# Designing a minibinder for an HTH arsR-type domain-containing protein

Target sequence: MADELEPAELAAVFGALSNPARLAIMQWLKDPSDFPPQLEPAEQVGVCLKHIQSRAGVSQSTASQYMAVLQRAHLVTSTKIGPWVHYKRNADYLDRLTETIKTDL

Starting binder: DSLSKSELIHKIKMIQFKGYAKKYLKNGGKISEKEKKEIEKKAYKEVKEEYGEENLELAKEIFEQLKEFAKAMSADEFIEYFKSL

Here is the predicted structure of the unmutated complex.
């Protein structure tokens, strides 16, 4: 049985991705190695917020807000190491999203 | 054959981490600003000698990140993190 998203979940995803900057962040996170060097391997723990902020060209509070929206929509997961938060794509949820789109839209 | 970028980053951060860890253990959890500067100077020298001058820019990026990391942690947290590496 397909593990599809409910209509409310799907609507939240589209809301989260309707902002061009947040959409760009999701696209960038497909290639963590394209970000500057960081202490912990980005492919394992995700890309640190500072690097996401720098690439997006926004304030720290704006970058943090963007990632909170994406995380609330389950599009990213976070890992805190020391004082810093790292973000990576939520692969399992994105697979469910893809299946829902293919099947119901 | 050659070190991957990830392996090189690990080697570079360990140089400065070791300097910090040794001082934390010797000083009962404290490092003066003078000692931090001396650790950094030695770390740059070691990177240059072991990994070449072309890696000093990478080392600068890593050491700046590590200094911010150390400022946000207690000595015990720093030692625990170091042990996990």
């Amino acid at each position: 049985m397909a593990d599809e998203l409910e209509p409310a979940e799907l609507a939240a995803v589209f809301g989260a991705l309707s902002n061009p900057a947040r959409l760009a962040i999701m696209q960038w996170l497909k290639d963590p190695s394209d970000f500057p060097p960081q202490l912990e391997p980005a492919e394992q723990v995700g890309v640190c917020l500072k690097h996401i902020q720098s690439r997006a060209g926004v304030s720290q509070s704006t970058a943090s807000q963007y990632m909170a929206v994406l995380q609330r929509a389950h599009l990213v997961t976070s890992t805190k190491i020391g004082p810093w938060v790292h973000y990576k794509r939520n692969a399992d949820y994105l697979d469910r999203l893809t299946e829902t789109i293919k099947t119901d839209l | 054959d050659s070190l991957s970028k990830s392996e090189l980053i690990h080697k570079i951060k360990m140089i400065q981490f070791k300097g910090y860890a040794k001082k934390y253990l010797k000083n009962g959890g404290k490092i003066s600003e003078k000692e931090k500067k001396e650790i950094e100077k030695k770390a740059y020298k070691e990177v240059k000698e072991e990994y070449g001058e072309e890696n000093l820019e990478l080392a600068k990026e890593i050491f700046e990140q590590l200094k911010e990391f150390a400022k946000a942690m207690s000595a015990d947290e720093f030692i625990e993190y170091f042990k996990s590496l």

All structures and binding changes described here are computational predictions, not measurements.

## Helix 3 and the target's loops

Q: In the starting binder, our first template, Phe69 lies against target Leu39, Ile81, Gly82, Pro83 and Trp84, while Leu85 makes no lasting contact. What does Phe69Met + Leu85Gln do?

A: It is predicted to strengthen binding and becomes the template. Met69 keeps target Leu39, Pro83 and Trp84, Gln85 grazes target Glu40, and binder Ile9 gains target Leu39. Flexible methionine may fit this nonpolar patch better than a rigid ring, though neither mutation is tested alone.

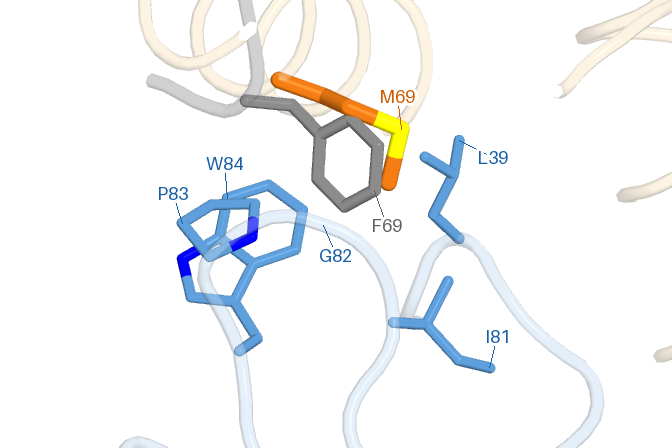
Phe69Met, with the old side chain gray, the new one orange, and target Leu39, Ile81, Gly82, Pro83 and Trp84 blue. In every panel, a dashed line is a polar contact in that particular model; some don't hold up in repeat predictions, and the text doesn't count them.

Q: Binder Ile9 touches target Leu39, and Gln65 hydrogen-bonds to the target backbone at Pro37 and Leu39 while contacting Gln38 and Trp84. How does Ile9Leu + Gln65Thr fare?

A: The predicted loss is large, and the template stays. No reliable binding position emerges, perhaps because threonine is too short to reach that backbone.

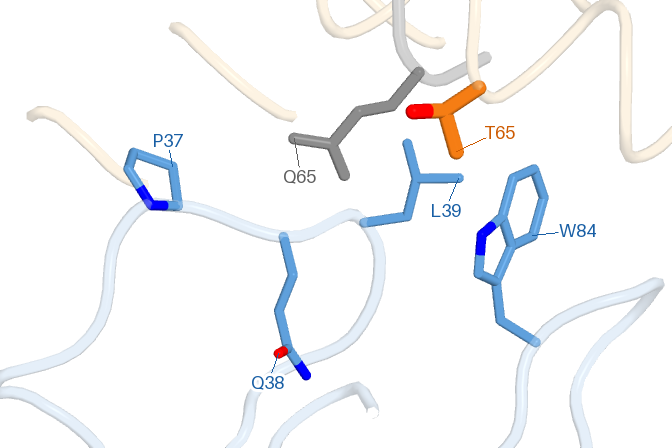
Gln65Thr beside target Pro37, Gln38, Leu39 and Trp84.

Q: Gln65Ser + Leu66Glu + Tyr81Met replaces the same glutamine, a leucine resting on target Leu39, and a tyrosine that hydrogen-bonds to target Glu40 and touches Ile81. What follows?

A: This mutant is expected to be a much weaker binder and cannot be placed with confidence. Removing hydrogen bonds and putting a charge beside the target's leucine could both contribute.

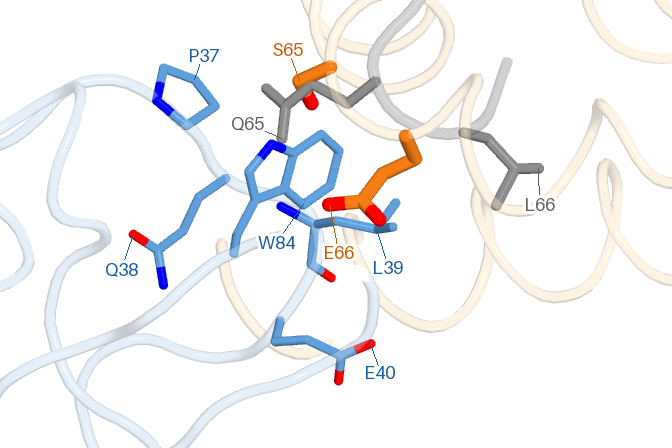
Gln65Ser + Leu66Glu overlaid on the template's pose, with target Pro37 to Glu40 and Trp84.

## The rim of the interface

Q: Binder Ser6 just brushes target Pro41, and Ala72 sits against target Pro83. What about Ser6Tyr + Ala72Glu?

A: The pair is expected to enhance affinity and is carried forward. Tyr6 covers target Glu40 and Pro41 and hydrogen-bonds to the backbone of target Ala42. Glu72 keeps target Pro83 and adds packing and a hydrogen bond with Trp84, while binder Gln65 loses target Gln38. Both longer side chains probably help by reaching unused surface.

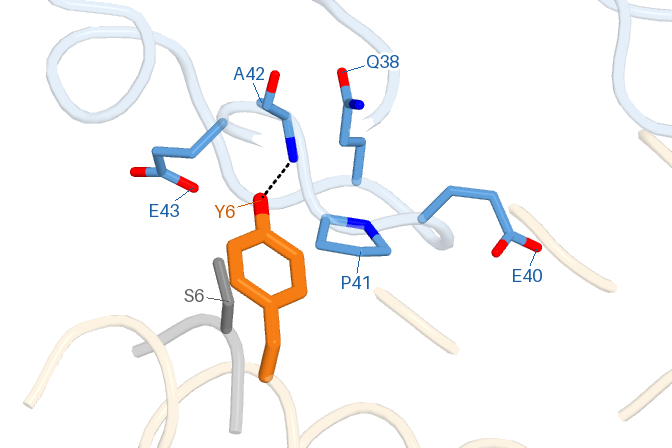
Ser6Tyr with target Gln38, Glu40, Pro41 and Ala42.

Q: Binder Glu61 leans on target Pro37, whereas binder Ala43 and Asp76 have no steady partner across the interface. What comes of Ala43Ser + Glu61Asp + Asp76Glu?

A: A predicted gain makes this the template. Asp61 only skims target Pro37, Tyr6 gains a hydrogen bond to the backbone of target Gln38, and Tyr81 settles against target Glu40. Gln65 loses its bond to target Leu39 and its contact with Trp84. These mixed changes offer no clear explanation.

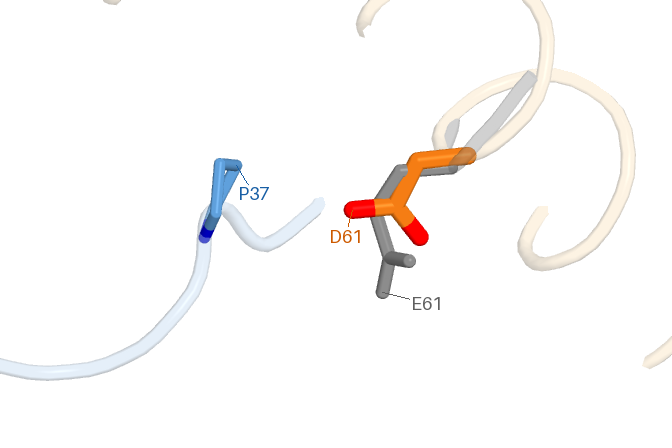
Glu61Asp next to target Pro37.

## Around target Leu39

Q: Binder Ser2 makes no regular target contact, and Leu66 rests on target Leu39. How does Ser2Asn + Leu66Met compare?

A: It is predicted to weaken binding and is dropped. Asn2 stays free, and Met66 hardly meets target Leu39. Binder Glu72 loses its hydrogen bond to target Trp84, Tyr81 trades packing on target Glu40 for Gly82, and Gln65 regains its bond to target Leu39. Branched leucine may fill position 66 more snugly.

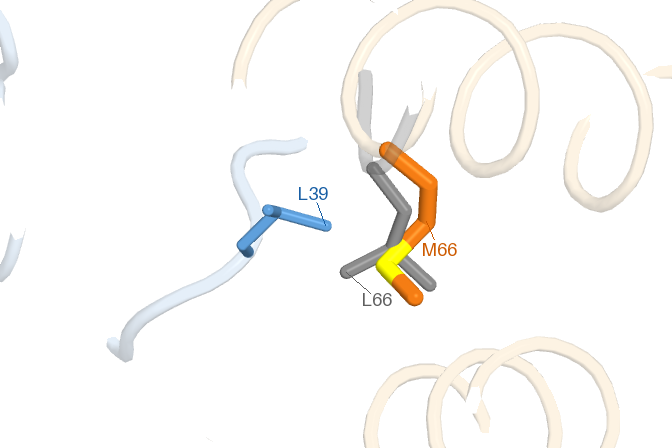
Leu66Met next to target Leu39.

Q: Binder Leu66 and Met69 share target Leu39, with Met69 also reaching target Pro83 and Trp84. What happens with Leu66Asn + Met69Leu?

A: Affinity is expected to be sharply reduced, and the binding arrangement is uncertain. Polar asparagine likely suits this patch poorly, and leucine may lack methionine's reach.

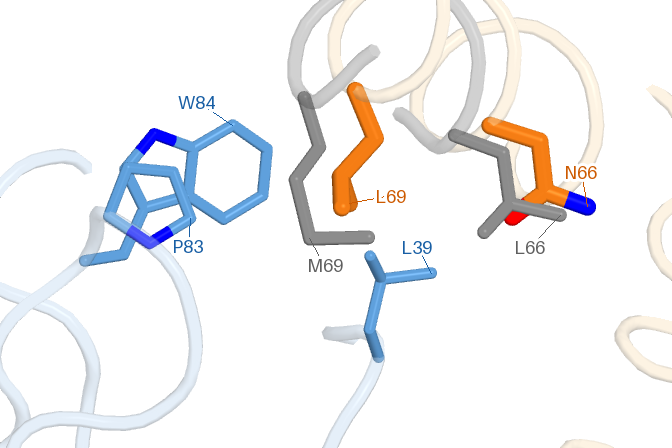
Leu66Asn + Met69Leu overlaid on the template's pose, with target Leu39, Pro83 and Trp84.

Q: Binder Tyr6 contacts target Gln38, Glu40 and Pro41, Gln65 bonds to target Pro37, and Met69 bridges the target's two loops. What does Tyr6Asp + Gln65Ser + Met69Gln do?

A: It brings a large predicted loss, with no dependable complex. Losing a ring, a long hydrogen-bond donor and a nonpolar bridge together plausibly leaves too little grip.

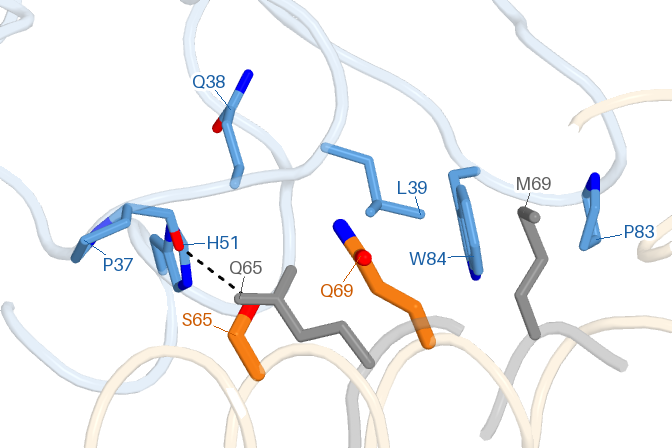
Gln65Ser + Met69Gln among target Pro37, Leu39, Pro83 and Trp84.

## Helix 1 and the flanking contacts

Q: Binder Tyr6 lies along target Gln38, Glu40 and Pro41, Ile62 touches target Leu39, and Phe82 has no stable target contact. How does Tyr6Ser + Ile62Leu + Phe82Tyr fare?

A: A much weaker binder is expected. Neither Ser6 nor Tyr82 engages the target, Leu62 retains target Leu39, and binder Lys5 loses target Pro37. The missing ring at position 6 is the likeliest cause, though it is not isolated.

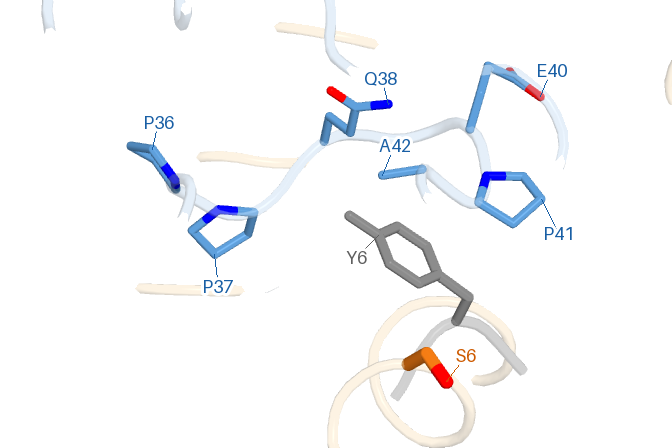
Tyr6Ser with target Gln38, Glu40, Pro41 and Ala42.

Q: Binder Lys5 meets target Pro37, Met69 spans target Leu39, Pro83 and Trp84, and Met73 also touches target Pro83. What about Lys5Tyr + Met69Val + Met73Ile?

A: These mutations are predicted to weaken binding greatly, leaving the binder's placement unresolved. Valine and isoleucine branch near the backbone and may not extend as the methionines do.

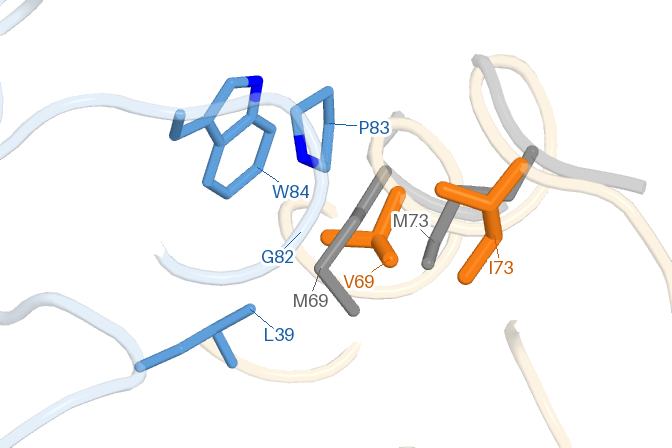
Met69Val + Met73Ile with target Leu39, Gly82, Pro83 and Trp84.

Q: Binder Lys13 bonds to the backbone of target Leu39 and forms a salt bridge with target Glu40, which binder Tyr81 also hydrogen-bonds. Glu68 lies against target Trp84. What follows from Lys13Tyr + Glu68Phe + Tyr81Arg?

A: The predicted loss is large, and no trustworthy contacts can be read. Dismantling the polar network around target Glu40 is one reasonable explanation.

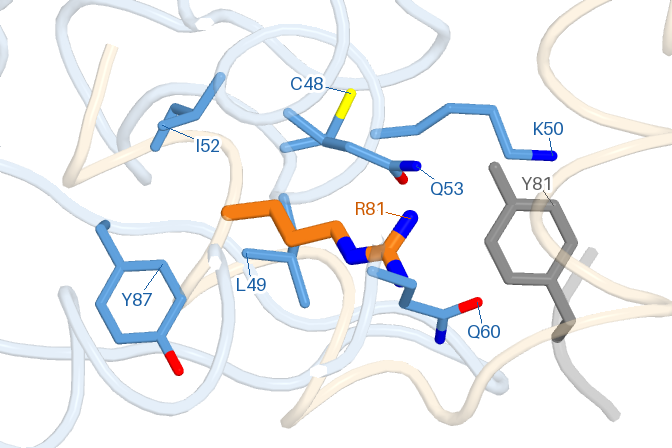
Tyr81Arg overlaid on the template's pose, with target residues including Cys48, Leu49, Lys50 and Ile52.

Q: Binder Asp61 and Gln85 graze target Pro37 and Glu40, respectively, while Glu72 touches target Pro83 and hydrogen-bonds to Trp84. What does Asp61Trp + Glu72Met + Gln85Tyr do?

A: It is expected to reduce affinity greatly, despite new contacts. Trp61 covers target Pro37 to Leu39, Met72 lies on target Pro83 and Trp84, Tyr85 bonds to target Glu40, and binder Met73 and Tyr81 reach target Gly82. However, the hydrogen bonds from binder positions 6 and 72 disappear, and Lys5 and Leu58 lose target Pro37. The added bulk may displace more useful interactions.

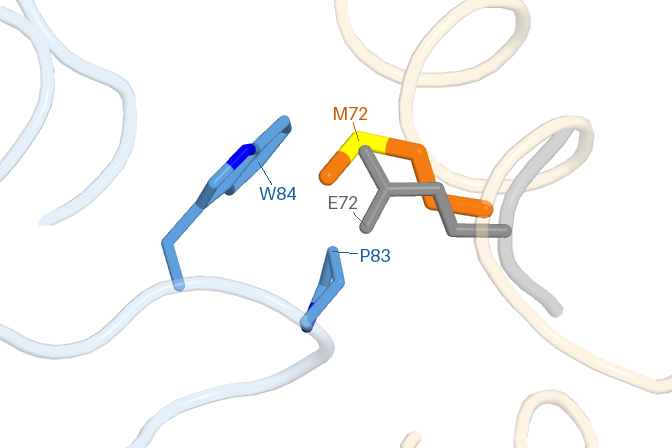
Glu72Met beside target Pro83 and Trp84.

Q: Binder Tyr6 and Glu72 hydrogen-bond to target Gln38 and Trp84, respectively, and Gln85 brushes target Glu40. How does Tyr6Ser + Glu72Ala + Gln85Leu compare?

A: This mutant is expected to be a far weaker binder. Ser6 scarcely reaches target Pro41, Ala72 keeps only target Pro83, and Leu85 has no steady partner. Binder Gln65 regains its bond to target Leu39, but Tyr81 loses target Ile81. Two of these mutations undo an earlier predicted gain, supporting the value of Tyr6 and Glu72 as a pair.

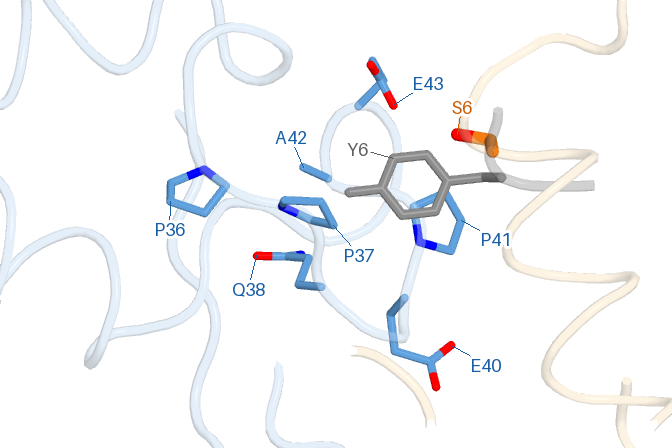
Tyr6Ser near target Gln38 and Glu40 to Glu43.

Q: Binder Tyr6 and Gln65 hold the target backbone at Gln38 and Pro37, respectively. What comes of Tyr6Met + Gln65Asn?

A: Binding is predicted to weaken severely, with no convincing docked structure. Methionine lacks tyrosine's hydroxyl, and asparagine is a carbon shorter than glutamine, so both hydrogen bonds may be lost.

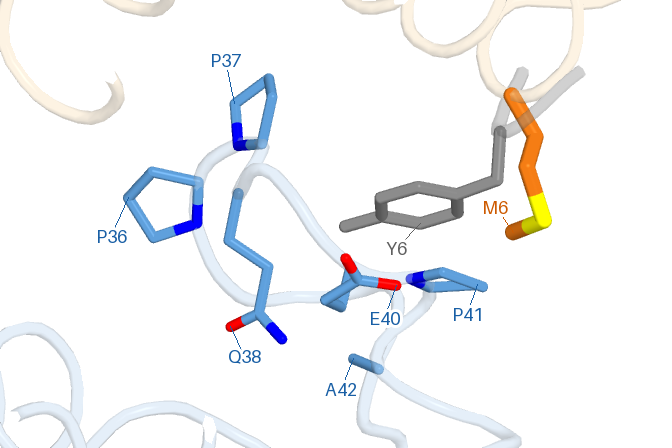
Tyr6Met with target Pro37, Gln38, Glu40 and Pro41.

## Along helices 1 and 3

Q: Binder Lys11, Phe17 and Lys71 make no persistent target contact. What does Lys11Arg + Phe17Ala + Lys71Ser do?

A: It is predicted to strengthen binding and becomes the template. The new residues also stay off the target. Binder Glu72 gains packing against target Trp84, while Ile62 and Tyr81 lose theirs against target Leu39 and Glu40, respectively. The contacts do not explain the result.

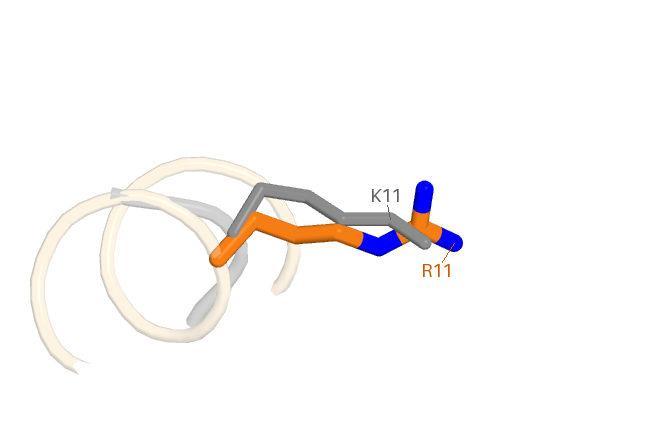
Lys11Arg, with no target residue near enough to draw.

Q: Binder Ile9 now rests on target Pro37, and Gln65 bonds to that proline's backbone while touching target Leu39. How does Ile9Asp + Gln65Lys fare?

A: A large predicted loss leaves the template unchanged, and the mutant cannot be positioned reliably. Burying two charges against a largely nonpolar stretch of loop is probably costly.

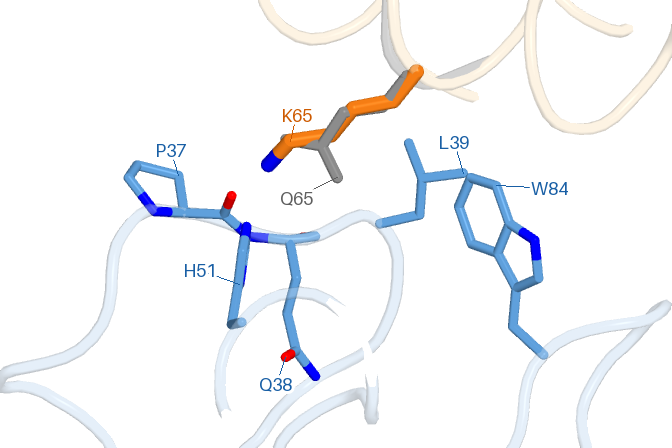
Gln65Lys overlaid on the template's pose, with target Pro37, Gln38, Leu39, His51 and Trp84.

## What this target wants

The best design carries Ser6Tyr + Lys11Arg + Phe17Ala + Ala43Ser + Glu61Asp + Phe69Met + Lys71Ser + Ala72Glu + Asp76Glu + Leu85Gln. Its interface is confidently modelled, and it is expected to be a much stronger binder than the starting design.

Final binder: DSLSKYELIHRIKMIQAKGYAKKYLKNGGKISEKEKKEIEKKSYKEVKEEYGEENLELAKDIFEQLKEMASEMSAEEFIEYFKSQ

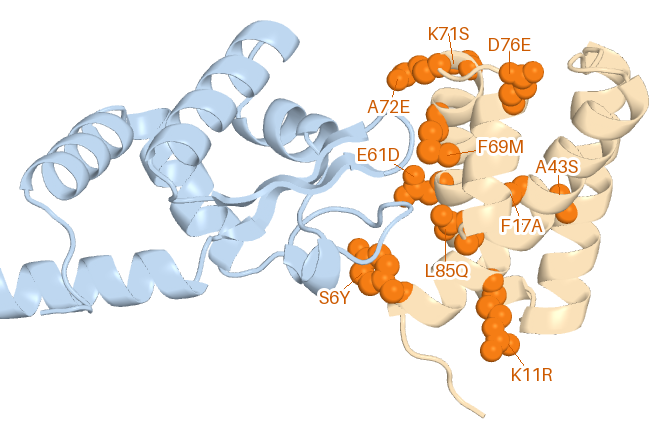
The final complex, with the target pale blue, the binder pale orange and mutated side chains as orange spheres.

The predictions favor a binder that grips two parts of the target, Pro37 to Ala42 and Ile81 to Trp84. On the first, they favor nonpolar packing from binder Ile9, Leu58 and the stem of Lys5 around target Pro37, and from Leu66 on target Leu39. Binder Tyr6 lays its ring along the loop, Gln65 extends an amide to its backbone, and Lys13 and Tyr81 offer target Glu40 a positive charge and a hydroxyl.

On the second, they favor flexible, nonpolar Met69 linking target Pro83 and Trp84 to Leu39, with binder Met73 also on that proline. Binder Glu72 hydrogen-bonds to target Trp84, and Glu68 pairs with target Lys50.

The predictions disfavor shortening or charging binder Gln65, making Leu66 polar, removing the Tyr6 ring or the Glu72 carboxylate, and putting branched or polar residues at position 69. Every mutant combines several mutations, so these preferences remain inferences, and extra contacts alone do not ensure a predicted gain.